# Designing a nanobody against a Gemmataceae leucine-rich repeat protein

The target is a Gemmataceae protein sequence with two leucine-rich repeats.

Target: MGWLRVTEDRFIQFVEEREAKAGDLPRFRFRIWPEDGAREKLPDPRMPFGLDLSGTAITDADLKKWTDVGLKELTQLQNLRWLDLSNTQVTAAGVQELQKAWPRCQIIR

Starting nanobody, numbered sequentially rather than by an antibody scheme: QVQLQESGGGLVQAGGSLRLSCAASGSDFGFNSFGWYRQAPGKEREFVAGIAYNGRTNYADSVKGRFTISRDNAKNTVYLQMNSLKPEDTAVYYCAVANYGISGDTIWAEDDFNYWGQGTQVTVSS

Here is the predicted structure of the unmutated complex.
Amino acid sequence: MGWLRVTEDRFIQFVEEREAKAGDLPRFRFRIWPEDGAREKLPDPRMPFGLDLSGTAITDADLKKWTDVGLKELTQLQNLRWLDLSNTQVTAAGVQELQKAWPRCQIIR
Amino acid sequence: QVQLQESGGGLVQAGGSLRLSCAASGSDFGFNSFGWYRQAPGKEREFVAGIAYNGRTNYADSVKGRFTISRDNAKNTVYLQMNSLKPEDTAVYYCAVANYGISGDTIWAEDDFNYWGQGTQVTVSS
């Protein structure tokens, strides 16, 4: 389990659990991305947080469901500030579209 | 959207130096990834240098040791310092931005970049 630290350059970086400090953001990691029902499994810590979906089977179609529903209905994602999609099936085009929809979330691919 | 303003191009003698600037606006600059590409007449556009959201840099072999990419997050600006210029460096230079963080040792492809500047001409005379 690890945390996220906002640097003075406004980058968000991973911090190991034993090095976490007050002010670090919670990081929720999924090892397996469920094909359906993913909305009910999304965390809602009611504070800024990050999702690590790296290495999962998430796709562009999954991301489109989030943007189609929108943040008014996916309120649990309104505090999402960091999203790791590296080593997934998400394409550059898919990330580009998601990033336009979520300009305050740092998305990595 | 992201808007890009390039500057610093011009005419220079071989062996000289130029510094290109690319000011980006319209998104959070700090996590964007940036690249410089160039296109000489009659040639395909080619990668020159890139800088990832985490500061990691990459260079085409033809410019290593002569060109340096850097970023100033406070000014929302990316730079390309071009030293020891050669006539074969003559090209239109394009700034490009990915609106997301390009991770790790990812190969830098043109389709990673979703915003492009209009280009600035660099001409190196012998």

Every structure and outcome here is a computer prediction, with no laboratory measurement behind it.

## Trial 1

The binder's D112, in CDR3, forms a salt bridge with target R109 and a backbone hydrogen bond to target Q96. Binder N114 rests against Q96. Is D112→E + N114→L predicted to bind worse than the starting design?

Result: Yes, worse, so the start remains the incumbent. No reliable binding pose emerges, and either change could be responsible.

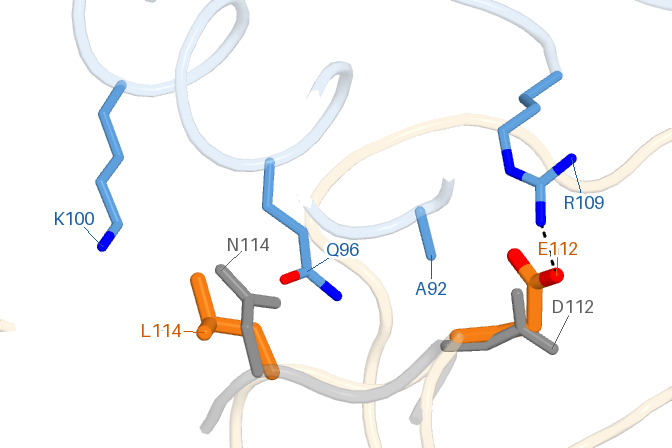
D112→E + N114→L near target Q96 and R109, with old side chains gray, new ones orange and target residues blue. In every panel, a dashed line is a polar contact in that particular model; a bond that most other predictions lack is treated as absent in the text.

## Trial 2

Binder T106, in CDR3, only grazes target R109. How does predicted binding shift, if at all, with T106→R?

Result: It shifts upward, and this variant becomes the incumbent. R106 lies against R109 and hydrogen-bonds to its backbone, while binder S103 gives up one such bond. Arginine's reach and flat, hydrogen-donating tip probably outweigh the repulsion between the two positive charges.

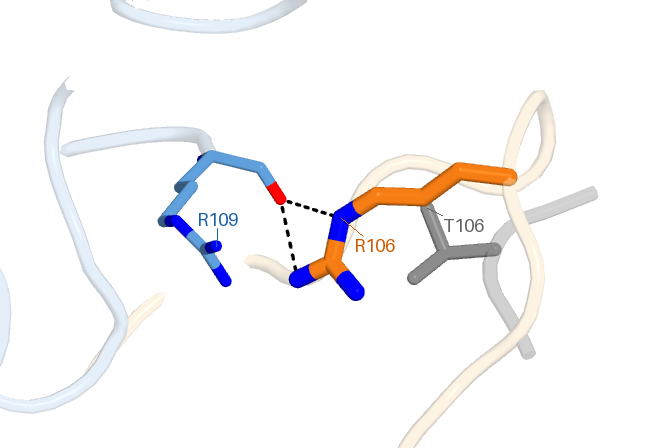
T106→R beside target R109.

## Trial 3

Binder F29, in CDR1, has no lasting target contact, while S103 pairs backbone to backbone with target R109. After F29→M + S103→W, is the binder expected to attach better?

Result: No, far less well. W103 keeps the pairing and meets target S86, but the pose moves and binder N73 loses its hydrogen bond to target D9's backbone. Tryptophan may be too bulky, though F29→M could also contribute.

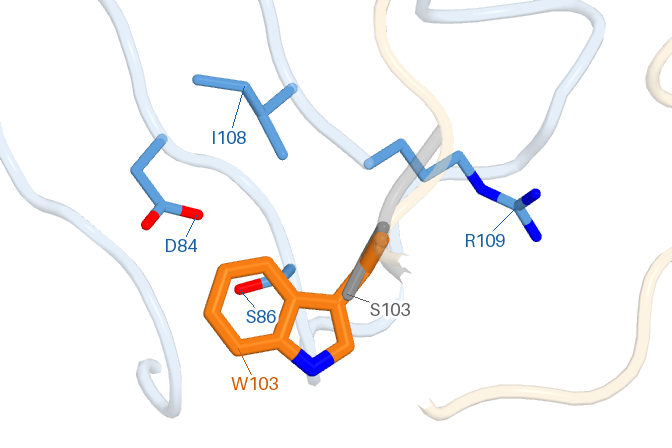
S103→W among target D84, S86, I108 and R109.

## Trial 4

Binder D112 still contacts target Q96 and R109. Is D112→E alone predicted to bind worse than the incumbent?

Result: Yes, far worse, although E112 keeps both interactions. Binder R106 loses its hydrogen bond to R109's backbone, and S103 regains one. Glutamate's extra carbon may disturb the arrangement around R109, so matching the charge seems insufficient.

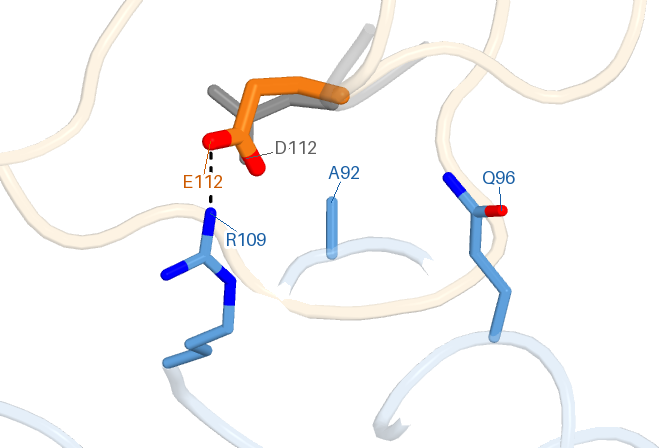
D112→E with target A92, Q96 and R109.

## Trial 5

Binder F113, in CDR3, makes only glancing contact with target Q96. Which way does F113→N move predicted binding?

Result: Sharply downward, with no dependable pose. So little target contact cannot explain the loss. The phenylalanine ring may support the loop from within the nanobody, a job ill suited to small, polar asparagine.

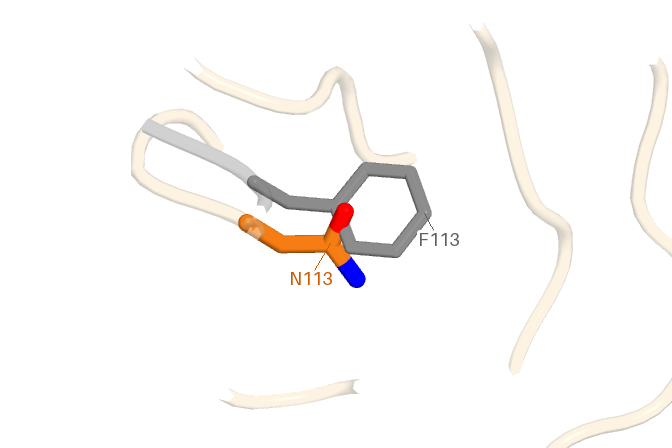
F113→N laid onto the incumbent's pose, with no target residue near enough to draw.

## Trial 6

Binder G30, in CDR1, brushes target R10, and R106 lies against target R109, bonded to its backbone. Does G30→H + R106→K improve the modelled attachment?

Result: No, it weakens it. H30 still only brushes R10. K106 remains near R109's like charge without the packing or hydrogen bond, and binder N73's bond to target D9 disappears. Positive charge alone probably cannot replace arginine, though lysine's effect is not isolated.

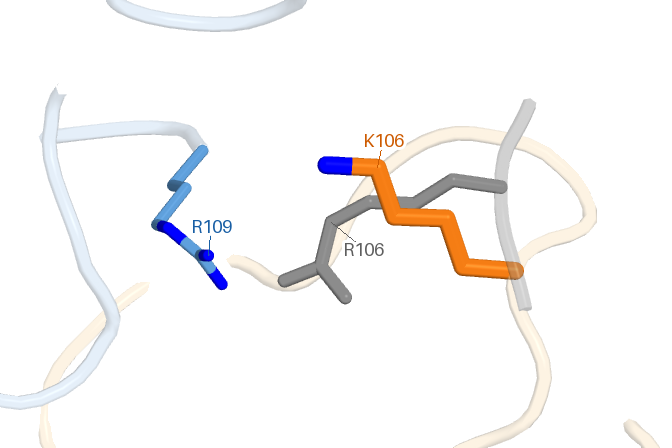
R106→K next to target R109.

## Trial 7

Binder R106 hydrogen-bonds to target R109's backbone despite their like charges. Is R106→E a worse binder than the incumbent in the prediction?

Result: Yes, far worse, and the binder cannot be placed with confidence. An opposite charge looks attractive, but glutamate is shorter and cannot donate that hydrogen bond, which likely matters more.

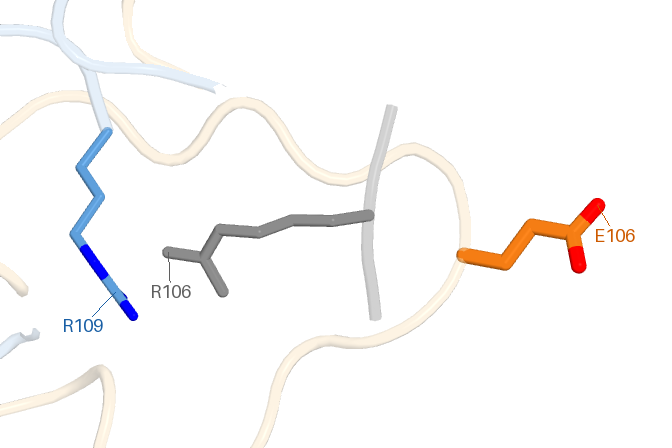
R106→E overlaid on the incumbent's pose near target R109.

## Trial 8

Binder F31, in CDR1, sits against target R10 and Q106. What shift in binding, if any, is predicted for F31→Y?

Result: Essentially none, and the incumbent stays. Y31 keeps both contacts, reaches target I12 and adds a backbone hydrogen bond with Q106. Either aromatic ring appears to serve, and the additions bring no clear gain.

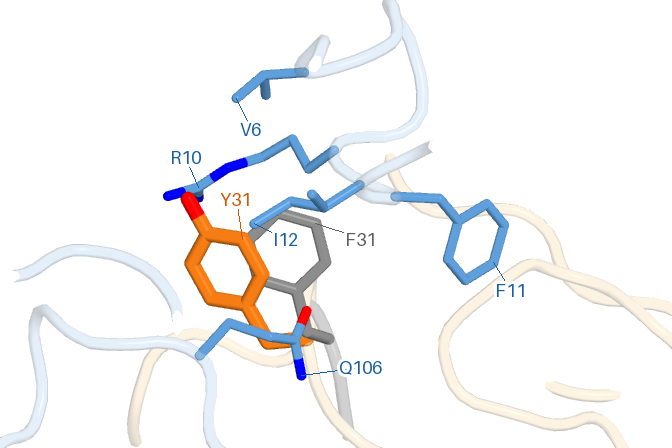
F31→Y among target R10, F11, I12 and Q106.

## Trial 9

Binder Y100, in CDR3, nestles against target V95, Q96 and R109. Should the modelled binder hold on better after Y100→V?

Result: No, far less well, and its position becomes uncertain. Valine is probably too short to span the surface that tyrosine's ring covers.

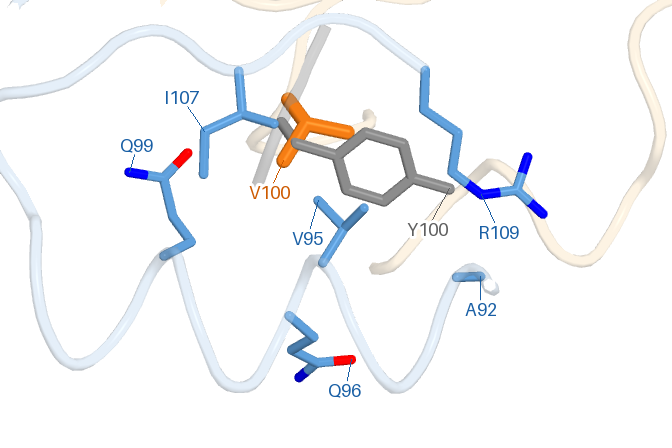
Y100→V with target residues including V95, Q96 and R109.

## Trial 10

Binder D28, in CDR1, has no persistent target contact in the incumbent, while N114 leans on target Q96. Is D28→F + N114→D predicted to be the weaker binder?

Result: Yes, weaker. F28 finds no steady partner and D114 still meets Q96. However, binder N99 and D112 lose their hydrogen bonds with Q96, and N99 leaves target Q99. The new negative charge may unsettle this cluster, but the changes are not separated.

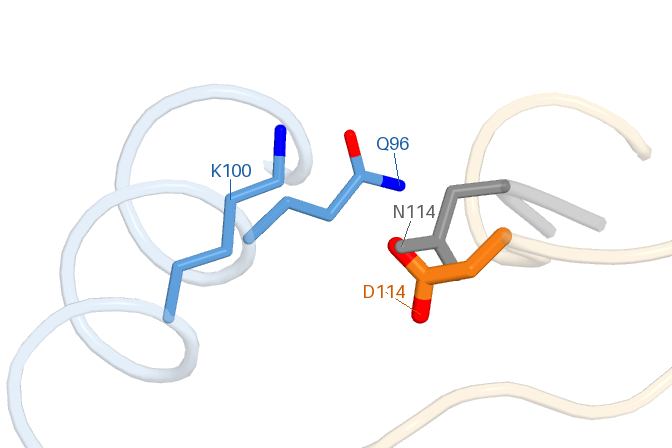
N114→D beside target Q96 and K100.

## Trial 11

Binder F113 skims target Q96, and N114 presses against it. How does computed binding respond to F113→L + N114→S?

Result: It drops steeply. Both new residues only skim Q96, and the pose moves. Binder D112 loses its hydrogen bond with Q96, and R106 stops packing against target R109. Two smaller side chains may leave CDR3 poorly supported.

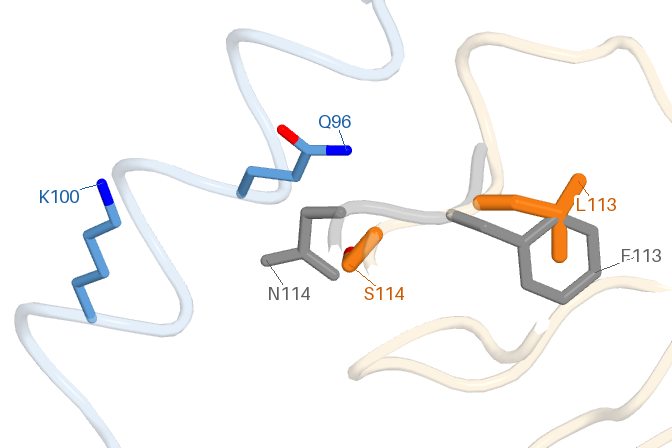
F113→L + N114→S near target Q96 and K100.

## Trial 12

The ring of binder Y100 covers target V95, Q96 and R109. Is attachment predicted to improve with Y100→L?

Result: No, it is far poorer, with no trustworthy pose. Leucine is larger than valine yet also fails, suggesting that the site needs tyrosine's broad ring, or perhaps its hydroxyl, beyond simple hydrophobicity.

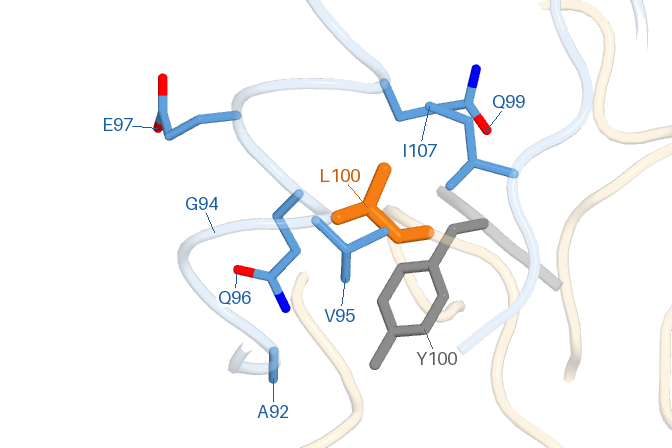
Y100→L laid onto the incumbent's pose near target V95, Q96 and I107.

## Trial 13

Binder G55, in CDR2, makes slight contact with target F11. Is G55→Q expected to bind worse than the incumbent?

Result: No, they are comparable, and the change is not kept. Q55 settles against F11 while binder N73 loses its bond to target D9. The gain and loss may cancel, or both may matter little.

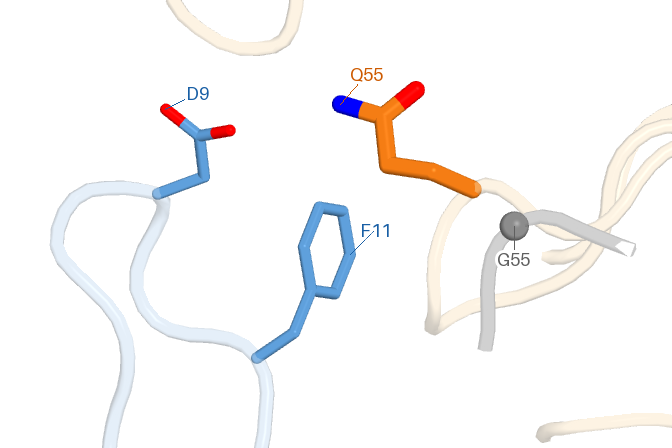
G55→Q beside target D9 and F11.

## Trial 14

Binder R106 both packs against target R109 and bonds to its backbone. Where does R106→Y take predicted binding?

Result: Far downward, with no well-defined pose. Tyrosine offers a flat face and a hydroxyl, but neither the charge nor the flexibility of arginine. The site seems to favor arginine's particular combination of reach and hydrogen bonding.

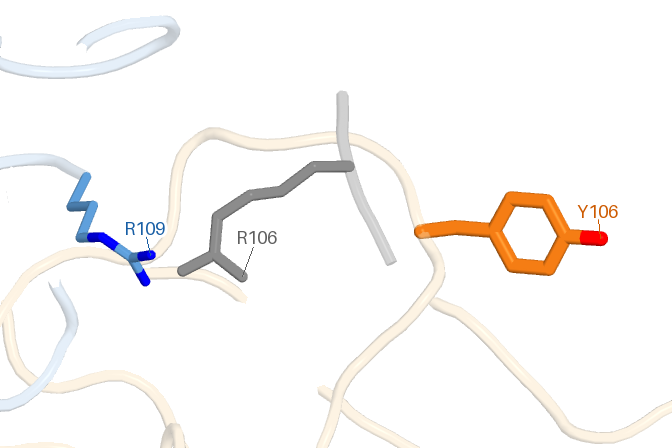
R106→Y overlaid on the incumbent's pose beside target R109.

## Trial 15

Binder G30 lightly touches target R10, and N114 rests on target Q96. Does the model show better attachment after G30→T + N114→R?

Result: No, much worse, and no convincing pose is found. Arginine might be repelled by nearby target K100, or threonine might restrict a backbone that needs glycine's flexibility. This trial cannot distinguish the two.

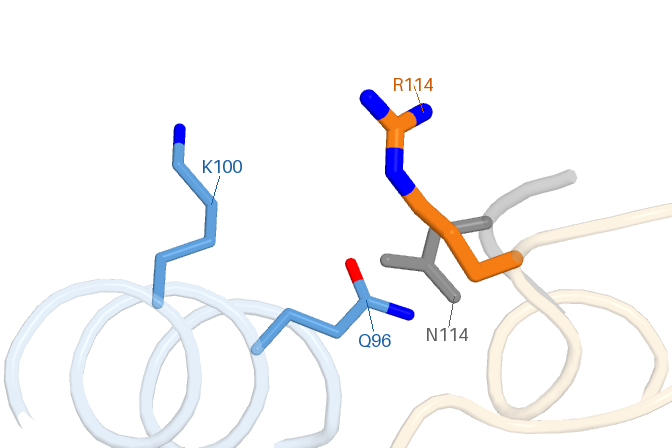
N114→R near target Q96 and K100.

## Trial 16

Binder G101, in CDR3, forms backbone-to-backbone hydrogen bonds with target I107 and R109. The binder's own I107 has no steady target contact. Is G101→L + I107→A predicted to bind worse than the incumbent?

Result: No, it is better, and becomes the incumbent with both changes. L101 keeps the backbone bonds and packs against target F11 and I108, while A107 makes no lasting contact. Binder N54 now meets F11, Y53 leaves I108, and N73 loses its bond to target D9. Leucine plausibly covers a hydrophobic patch that glycine cannot reach, although neither change is tested alone.

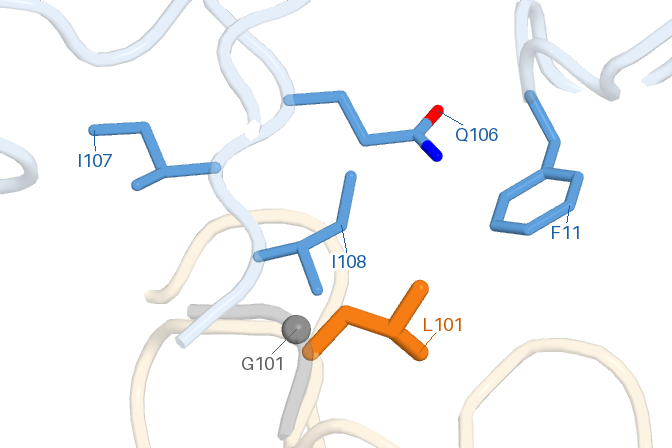
G101→L among target F11, Q106, I107 and I108.

## Trial 17

In this incumbent, binder D28 rests on target P103, and F113 still grazes target Q96. How does predicted binding shift with D28→S + F113→L?

Result: Strongly downward, leaving the pose unresolved. Every variant that replaces F113 fares much worse, consistent with a supporting role for its ring, but losing D28's contact could matter too.

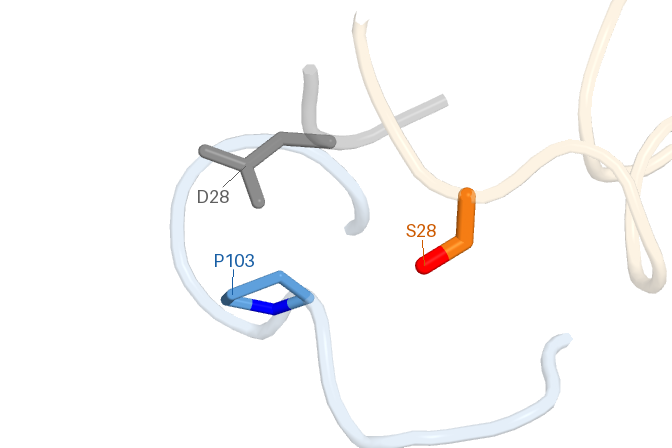
D28→S laid onto the incumbent's pose near target P103.

## Trial 18

Binder Y53, in CDR2, lies against target D9 and F11, and D111, in CDR3, makes a backbone hydrogen bond with target Q96. Is the binder expected to attach better after Y53→K + D111→F?

Result: No, far less well, with no credible pose. Lysine removes a ring beside F11, and phenylalanine puts a bulky nonpolar group into a polar stretch of CDR3. Either could be the cause.

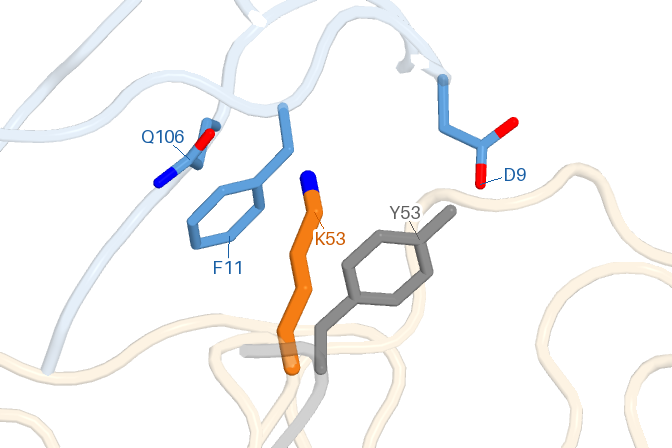
Y53→K overlaid on the incumbent's pose near target D9, F11 and Q106.

## The final design

The best design comes from trial 16 and carries T106→R + G101→L + I107→A. It is predicted to bind far better than the start, with moderate confidence in the modelled interface.

Final nanobody: QVQLQESGGGLVQAGGSLRLSCAASGSDFGFNSFGWYRQAPGKEREFVAGIAYNGRTNYADSVKGRFTISRDNAKNTVYLQMNSLKPEDTAVYYCAVANYLISGDRAWAEDDFNYWGQGTQVTVSS

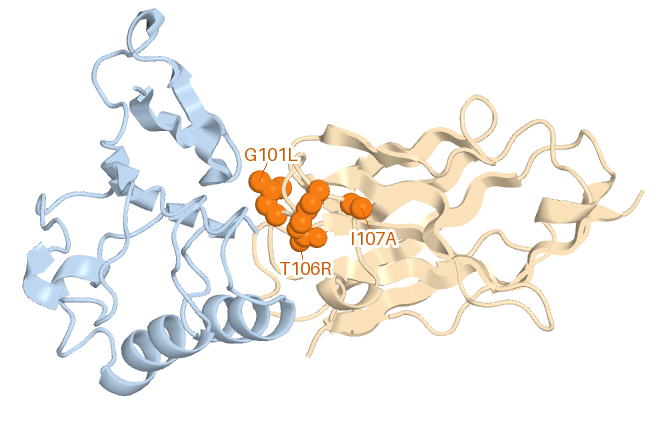
The whole final complex, with the target pale blue, the binder pale orange and side chains that differ from the start as orange spheres.

## What this target wants

The predictions favor a CDR3 that pairs its backbone, at binder positions 101 and 103, with target I107 and R109. Around R109 they favor arginine at binder position 106 and the short acid aspartate at 112. Tyrosine at 100 covers target V95, Q96 and R109, while binder N99, D111, D112 and N114 hold Q96.

The hydrophobic patch at target F11 and I108 appears to suit leucine at binder position 101, supported only in combination with alanine at 107. Binder Y53 and N54 also meet F11. Position 31 accepts phenylalanine or tyrosine, and 55 accepts glycine or glutamine.

The predictions argue against valine or leucine at binder position 100, glutamate or tyrosine at 106, glutamate at 112, and removing the ring at 113. Lysine at 106, tryptophan at 103 and replacements of Y53, D111 or N114 also fare badly, though only in paired changes.